The surface this binder covers on its target, a bacterial N-acetyltransferase, is the exposed edge of a β-sheet, together with a largely nonpolar face of that sheet and a neighbouring helix. The binder is a 71-residue miniprotein. All structures and binding outcomes here come from computation, and none has been measured.

Target sequence: MIEQGLTAYNAAFGPTAARRPLAVLVRDGAGAALGGVTAYTDRGWLYLDCFWLPDDLRRGGWGSRVLGAAEAEALRRGCRHARLYTYSFQARGFYERHGYTVFGVLEGFPPGHSQIWMRKDLEG

Starting binder: EEEEEEEEEELVIRIPGIYPFKDEDGEDYTIAVLEFNGEFSPESPEEFLALLELFALAAEEEEEEEEEEEQ

In silico complex, binder last:
Amino acid sequence: MIEQGLTAYNAAFGPTAARRPLAVLVRDGAGAALGGVTAYTDRGWLYLDCFWLPDDLRRGGWGSRVLGAAEAEALRRGCRHARLYTYSFQARGFYERHGYTVFGVLEGFPPGHSQIWMRKDLEG
Amino acid sequence: EEEEEEEEEELVIRIPGIYPFKDEDGEDYTIAVLEFNGEFSPESPEEFLALLELFALAAEEEEEEEEEEEQ
Repeated sequence: MIEQGLTAYNAAFGPTAARRPLAVLVRDGAGAALGGVTAYTDRGWLYLDCFWLPDDLRRGGWGSRVLGAAEAEALRRGCRHARLYTYSFQARGFYERHGYTVFGVLEGFPPGHSQIWMRKDLEG
Repeated sequence: EEEEEEEEEELVIRIPGIYPFKDEDGEDYTIAVLEFNGEFSPESPEEFLALLELFALAAEEEEEEEEEEEQ
């Protein structure tokens, strides 16, 4: 695939959406990384790529703080939407409590489970 | 990966916000929001952890530079 050609082509039609990466780290008082999320914004959407927190942080509500910080940065950048995927054995309820709704399910990935795609309107 | 046309292989991190948080027990935590150049696609938990460590080191370096400027 010729990525340079696609970028040049898209630039002829206006601002090329450049993914603007972001990460949110949870750090303790000493600055040690405890967990976090990697994401990027692109054309008005926050895309939560990888979200990892150890069990203690997930049980302690730190997912909400990480998610909130990522959404706040996306809002500061002008985004109005967010999306992610998670697995049926992981954090669907967590995201639903934060206003995410399912828009797609990939059943059998992995076998016996589902990959669940979710979205949220950041400002409604 | 052909996204580093500018030869910006070195990770450049900016910290647009450091958000202090306290849990219900009063413990101090920070959430650091980082901007960086480049794209990373960790394919395993180990790669993700390594990425988090890279970001943590870069964030500490950035914070040290800020403290030196204030002193």

The binder's second strand extends the sheet, making backbone hydrogen bonds to target A23, L25, R27 and G29. On one side, binder F21, Y29 and I31 gather around target W62. On the other, the binder's helix lays F48, L49, L52 and F55 across the sheet.

Round 1 is F55W, and in this variant the predicted bond with the target is weaker than in the starting design. The helix's phenylalanine rests on target A23, whereas tryptophan leaves it and only grazes target T38. The larger ring probably fits this spot poorly, and F55 stays.

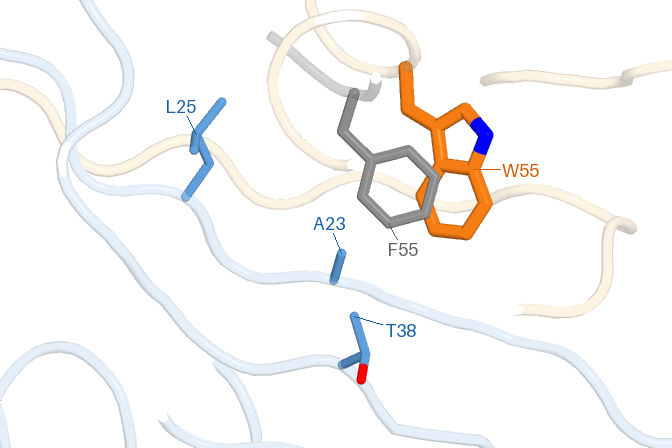
F55W is shown near target A23, L25 and T38, with the old side chain gray, the new one orange and target residues blue. Dashes in these pictures mark polar contacts in a single prediction; the text goes by what most predictions agree on, which may be fewer bonds.

Round 2 tries F48L, and the takeaway is that predicted binding improves. Leucine keeps the helix against target C50 and W52, giving up target V37 but reaching F51. Binder P45 now meets target W52, and binder P16 meets target E73, so the smaller side chain may let the binder settle more snugly. F48L is carried forward.

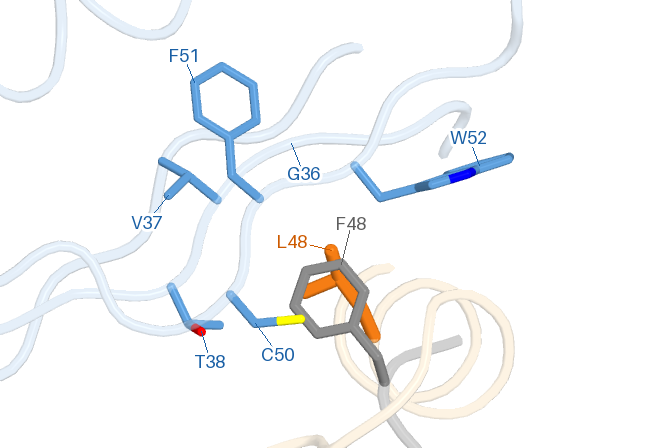
F48L is shown with target V37, T38, C50, F51 and W52.

If F21I, A32V and A58L are made, as in round 3, binding is likely to be better. Valine keeps the second strand's backbone bond to target L25 and adds nonpolar contact with it. On the first strand, I21 touches target W62 and R65 as phenylalanine did, while helix position 58 makes no lasting contact either way. Valine suits a β-strand, but the credit cannot be divided, and all three mutations are kept.

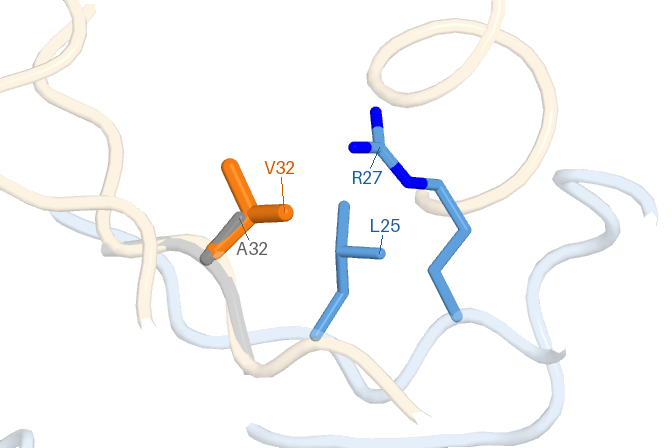
A32V is shown beside target L25 and R27.

Round 4 combines Y29H, V32A and L34F on the second strand, and the modelled bond is far weaker than in the best design so far. Histidine retains target W62 but loses target D28 and L34, and alanine gives up the packing against target L25. F34 touches the same residues as leucine. Thinner packing at binder positions 29 and 32 is the plausible cost.

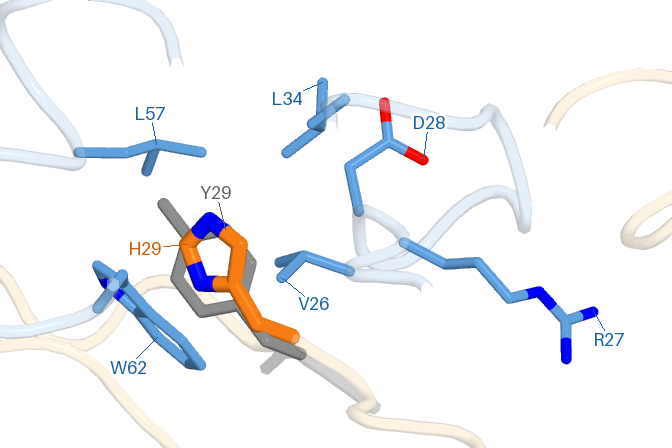
Y29H is shown among target D28, L34, L57 and W62.

For E53Q, in round 5, the takeaway is that predicted binding deteriorates sharply. This helix glutamate only brushes target A33, yet with glutamine the binder cannot be placed reliably. The contacts do not explain so large an effect.

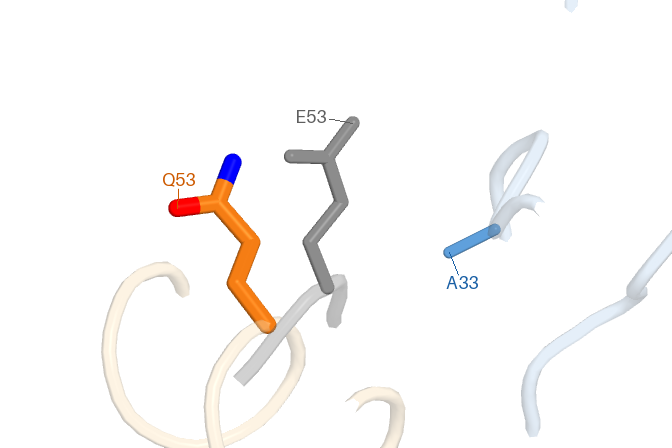
E53Q is shown next to target A33.

With Y29H, E35D and E63D in round 6, binding is expected to be poorer. Histidine again loses target D28 and L34, and the helix's salt bridge from position 63 to target R27 disappears, presumably because aspartate is too short. On the strand, D35 pairs with target R77 as well as R20, but the set is still dropped.

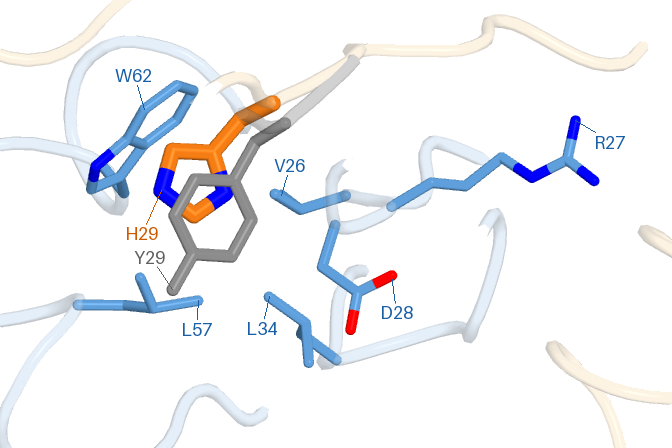
Y29H is shown with target V26, D28, L34 and W62.

In round 7's variant, P16Q with E35R and L52V, the computed bond is weaker than in the best design so far. Q16 gains a hydrogen bond from the first strand to target R76. However, R35 forfeits the salt bridge to target R20 and puts positive charge near that same R76, while the shorter V52 loses target G36. Either the charge reversal or the reduced packing could be responsible.

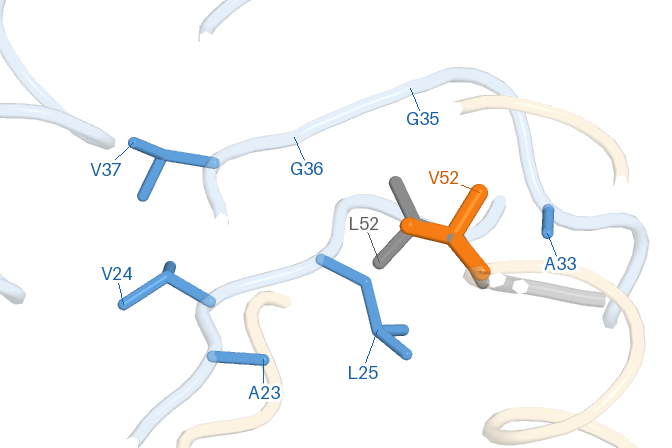
L52V is shown against target L25, G35 and G36.

Round 8 puts L48I, L51R and L52A into the helix, and predicted binding deteriorates greatly. No dependable complex emerges, so I can reason only from the old contacts. L48 covered target T38, C50, F51 and W52, L52 lay over target L25, G35 and G36, and L51 was peripheral. Glycines leave room for a partner's side chain, and alanine probably cannot fill it.

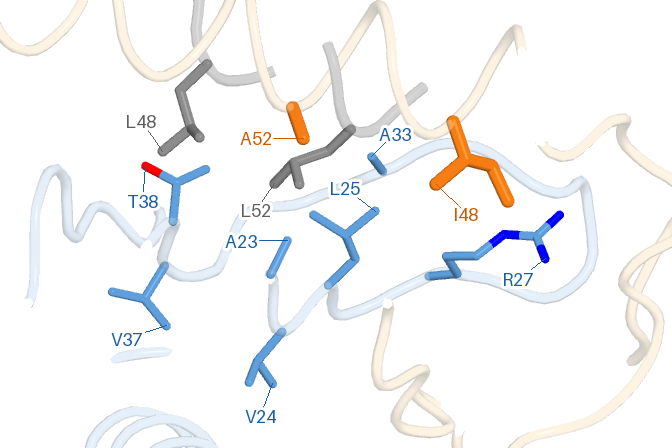
L52A and L48I are shown with target L25, A33, V37 and T38.

If Y29E, F36M and L49F are made, as in round 9, binding is likely to be far poorer, and the binder's position becomes uncertain. Glutamate would replace a ring lying against target L34 and W62 with a negative charge near target D28, which looks unfavourable. The other mutations may also disturb the strand's contact with target P21 and L22 and the helix's with target A33 and L34.

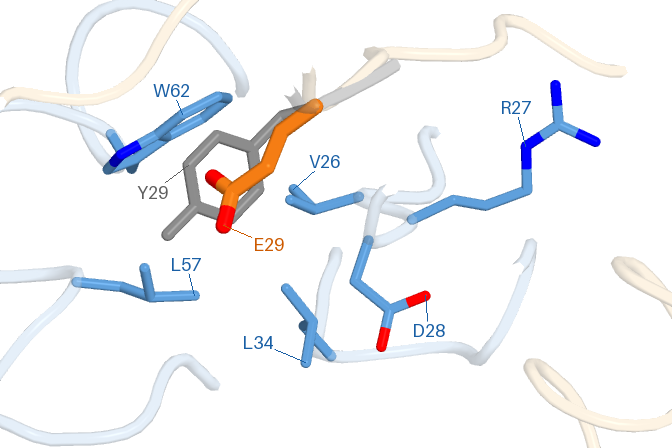
Y29E is shown among target D28, L34 and W62.

Round 10 brings D28K, V32P and E63S, and the predicted bond is much weaker than in the best design so far. K28 keeps the backbone bond to target G29, but S63 loses the salt bridge to target R27. P32 still bonds to target L25, although proline has no amide hydrogen to donate and may strain the strand. Binder P16, I21 and L34 each lose a contact too, suggesting a wider shift.

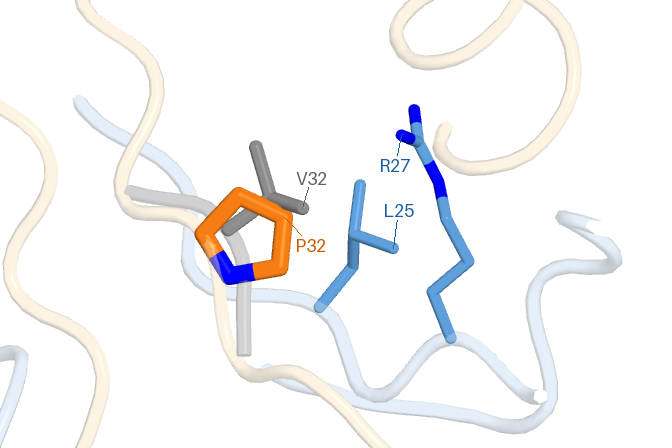
V32P is shown beside target L25 and R27.

The takeaway for round 11, with F40L, L49V and L51W, is that modelled binding deteriorates. Valine trades target A33 and L34 for target W52. L40, in the binder's loop, only skims the surface, and W51 finds no stable partner, so its bulk apparently adds nothing to the interface.

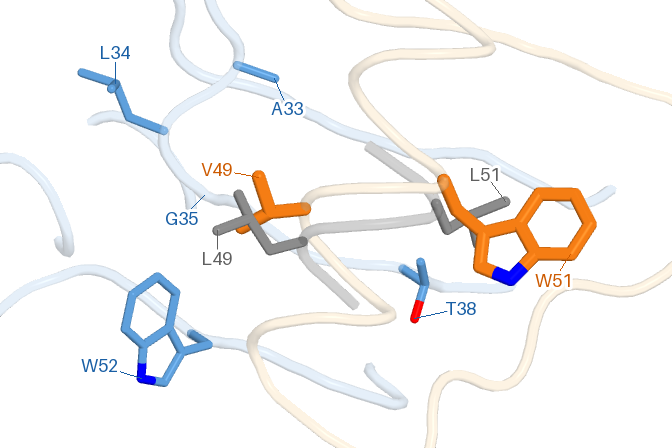
L49V and L51W are shown with target A33, L34, T38 and W52.

With F36L, S41H and E53Q in round 12, binding is expected to be comparable. L36 extends the strand pairing with a backbone bond to target P21. In the loop, H41 keeps serine's hydrogen bond to target D49 and adds packing, while binder E39 gains a salt bridge to target R19. Q53 rests on target A33, so its effect seems to depend on context. The set is not adopted.

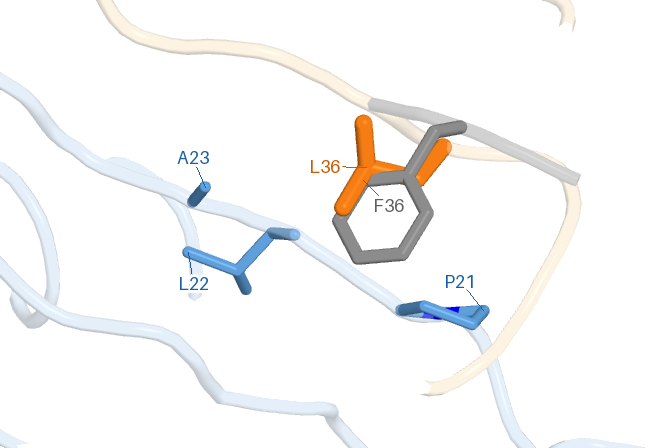
F36L is shown beside target P21, L22 and A23.

In round 13's variant, L52S with A56Q and E63D, the computed bond is far weaker than in the best design so far. Small, polar serine gives up leucine's seat on target L25, G35 and G36, and D63 loses target R27. Q56 finds the backbone of target A30, but binder P42 and L48 both leave target C50, as though the helix has slid.

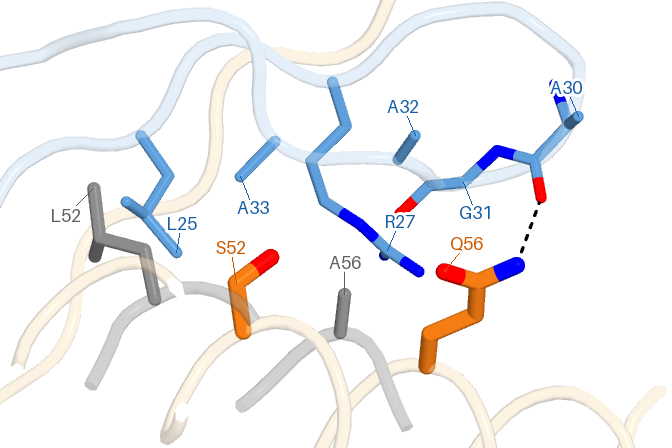
L52S and A56Q are shown near target L25, A30 and G31, with the old binder superimposed on the new pose.

Round 14 tests T30E, and predicted binding holds steady. Glutamate preserves the strand's backbone bond to target R27 and adds packing and a salt bridge there. Exposed ion pairs often gain little over contact with water, which may be the case here. T30 stays.

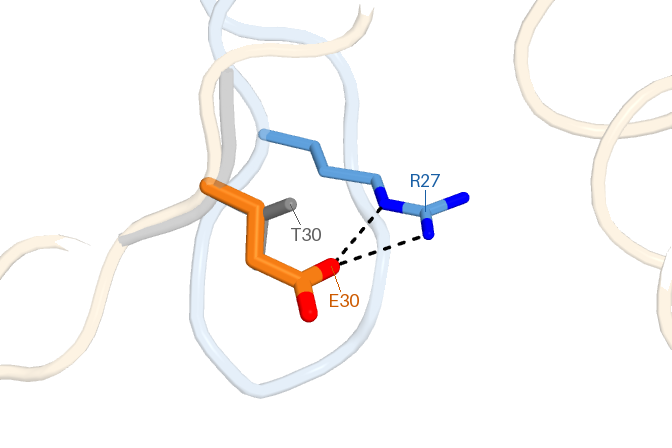
T30E is shown with target R27.

If P45Q, L48I and E53D enter the helix, as in round 15, binding is likely to be much poorer, with no trustworthy bound arrangement. P45 and L48 both leaned on target W52, whereas E53 hardly reached the target. A polar residue and a β-branched one may spoil that nonpolar patch, though none of these mutations is tested alone.

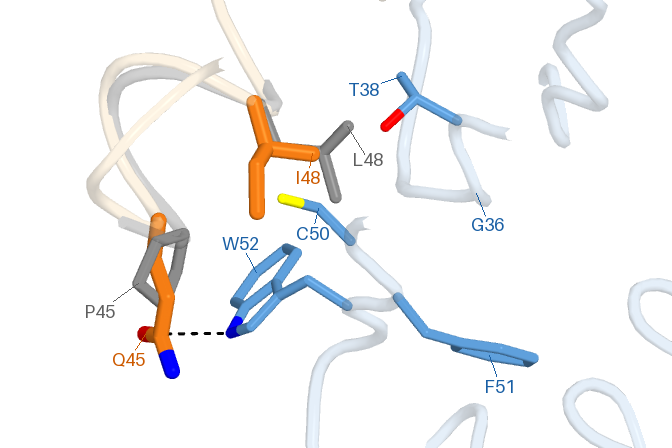
L48I and P45Q are shown with target T38, C50, F51 and W52.

Round 16 combines P16L, F36L and S41H, and the predicted bond is stronger than in the best design so far. L16 touches target E73 as proline did, and binder E35 no longer sits near that like charge. The gains of round 12 recur at target P21, D49 and R19. This variant differs from that one in having both L16 and E53, so either could explain its advantage. All three mutations are carried forward.

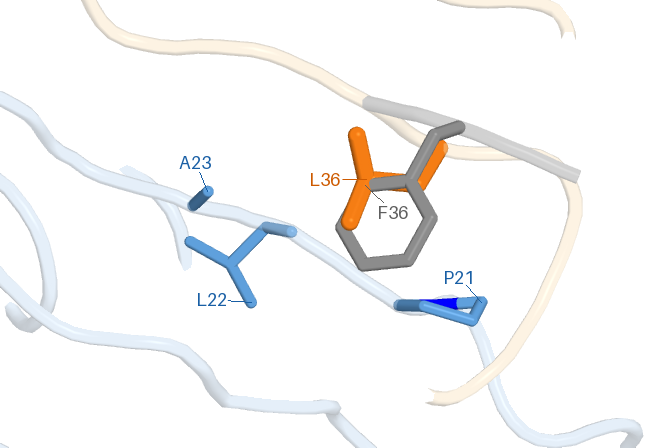
F36L is shown against target P21, L22 and A23.

Round 17 tries T30E on this new background, and the takeaway is that computed binding holds steady. Threonine already lies against target R27, so glutamate adds only the salt bridge, perhaps of little value when binder E63 already pairs with that arginine. The mutation is not kept.

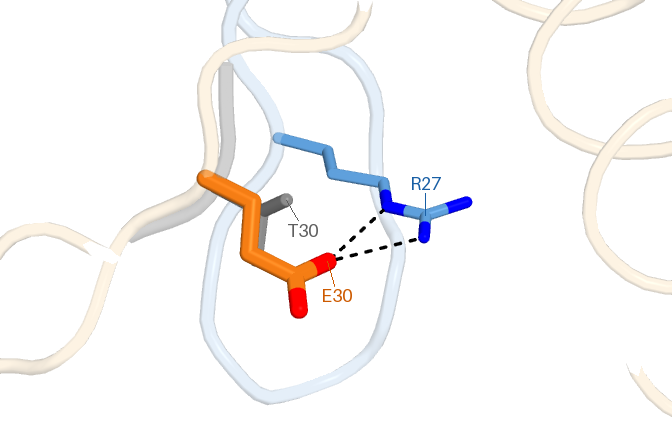
T30E is shown next to target R27.

With I31K, F55L and E63R in round 18, binding is expected to be far poorer, and the binder has no well-defined placement. Lysine would bring positive charge to where the strand's isoleucine met target W62 and R65, and R63 would face target R27. Repulsion is a reasonable guess, though removing the ring that covered target A23 may contribute.

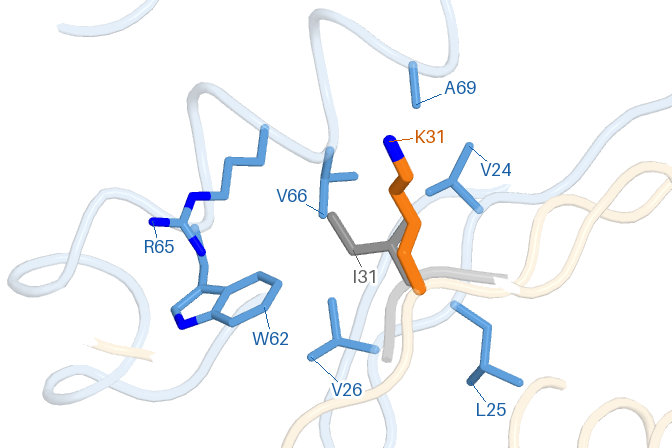
I31K is shown among target V24, V26, W62 and R65.

The best design overall comes from round 16. It carries P16L, F21I, A32V, F36L, S41H, F48L and A58L, and it is predicted to bind far better than the start, with a confidently modelled interface.

Final binder: EEEEEEEEEELVIRILGIYPIKDEDGEDYTIVVLELNGEFHPESPEELLALLELFALLAEEEEEEEEEEEQ

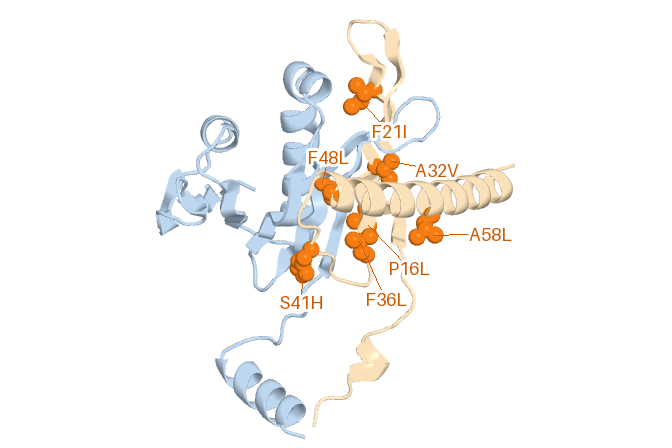
The whole final complex is shown with the target pale blue, the binder pale orange and side chains that differ from the start as orange spheres.

The predictions favor a binder whose strand, from positions 28 to 36, pairs with the target's sheet edge, with valine at 32 and leucine at 36. Around target W62 they favor uncharged, substantial side chains: binder I21, Y29 and I31. Across the sheet face they favor leucine at 48 against target C50, F51 and W52, leucine at 52 over the target's glycines, and phenylalanine at 55 on target A23. At the rim, binder E35, E39 and E63 meet target R20, R19 and R27, and binder H41 meets target D49, while another acid at position 30 brings no predicted gain.

Single mutations argue against tryptophan at binder position 55, phenylalanine at 48 and, depending on context, glutamine at 53. Less certainly, because they come in combination, the predictions also disfavor proline at 32, histidine or glutamate at 29, isoleucine at 48, shorter side chains at 52 or 63, and positive charge facing the target's arginines.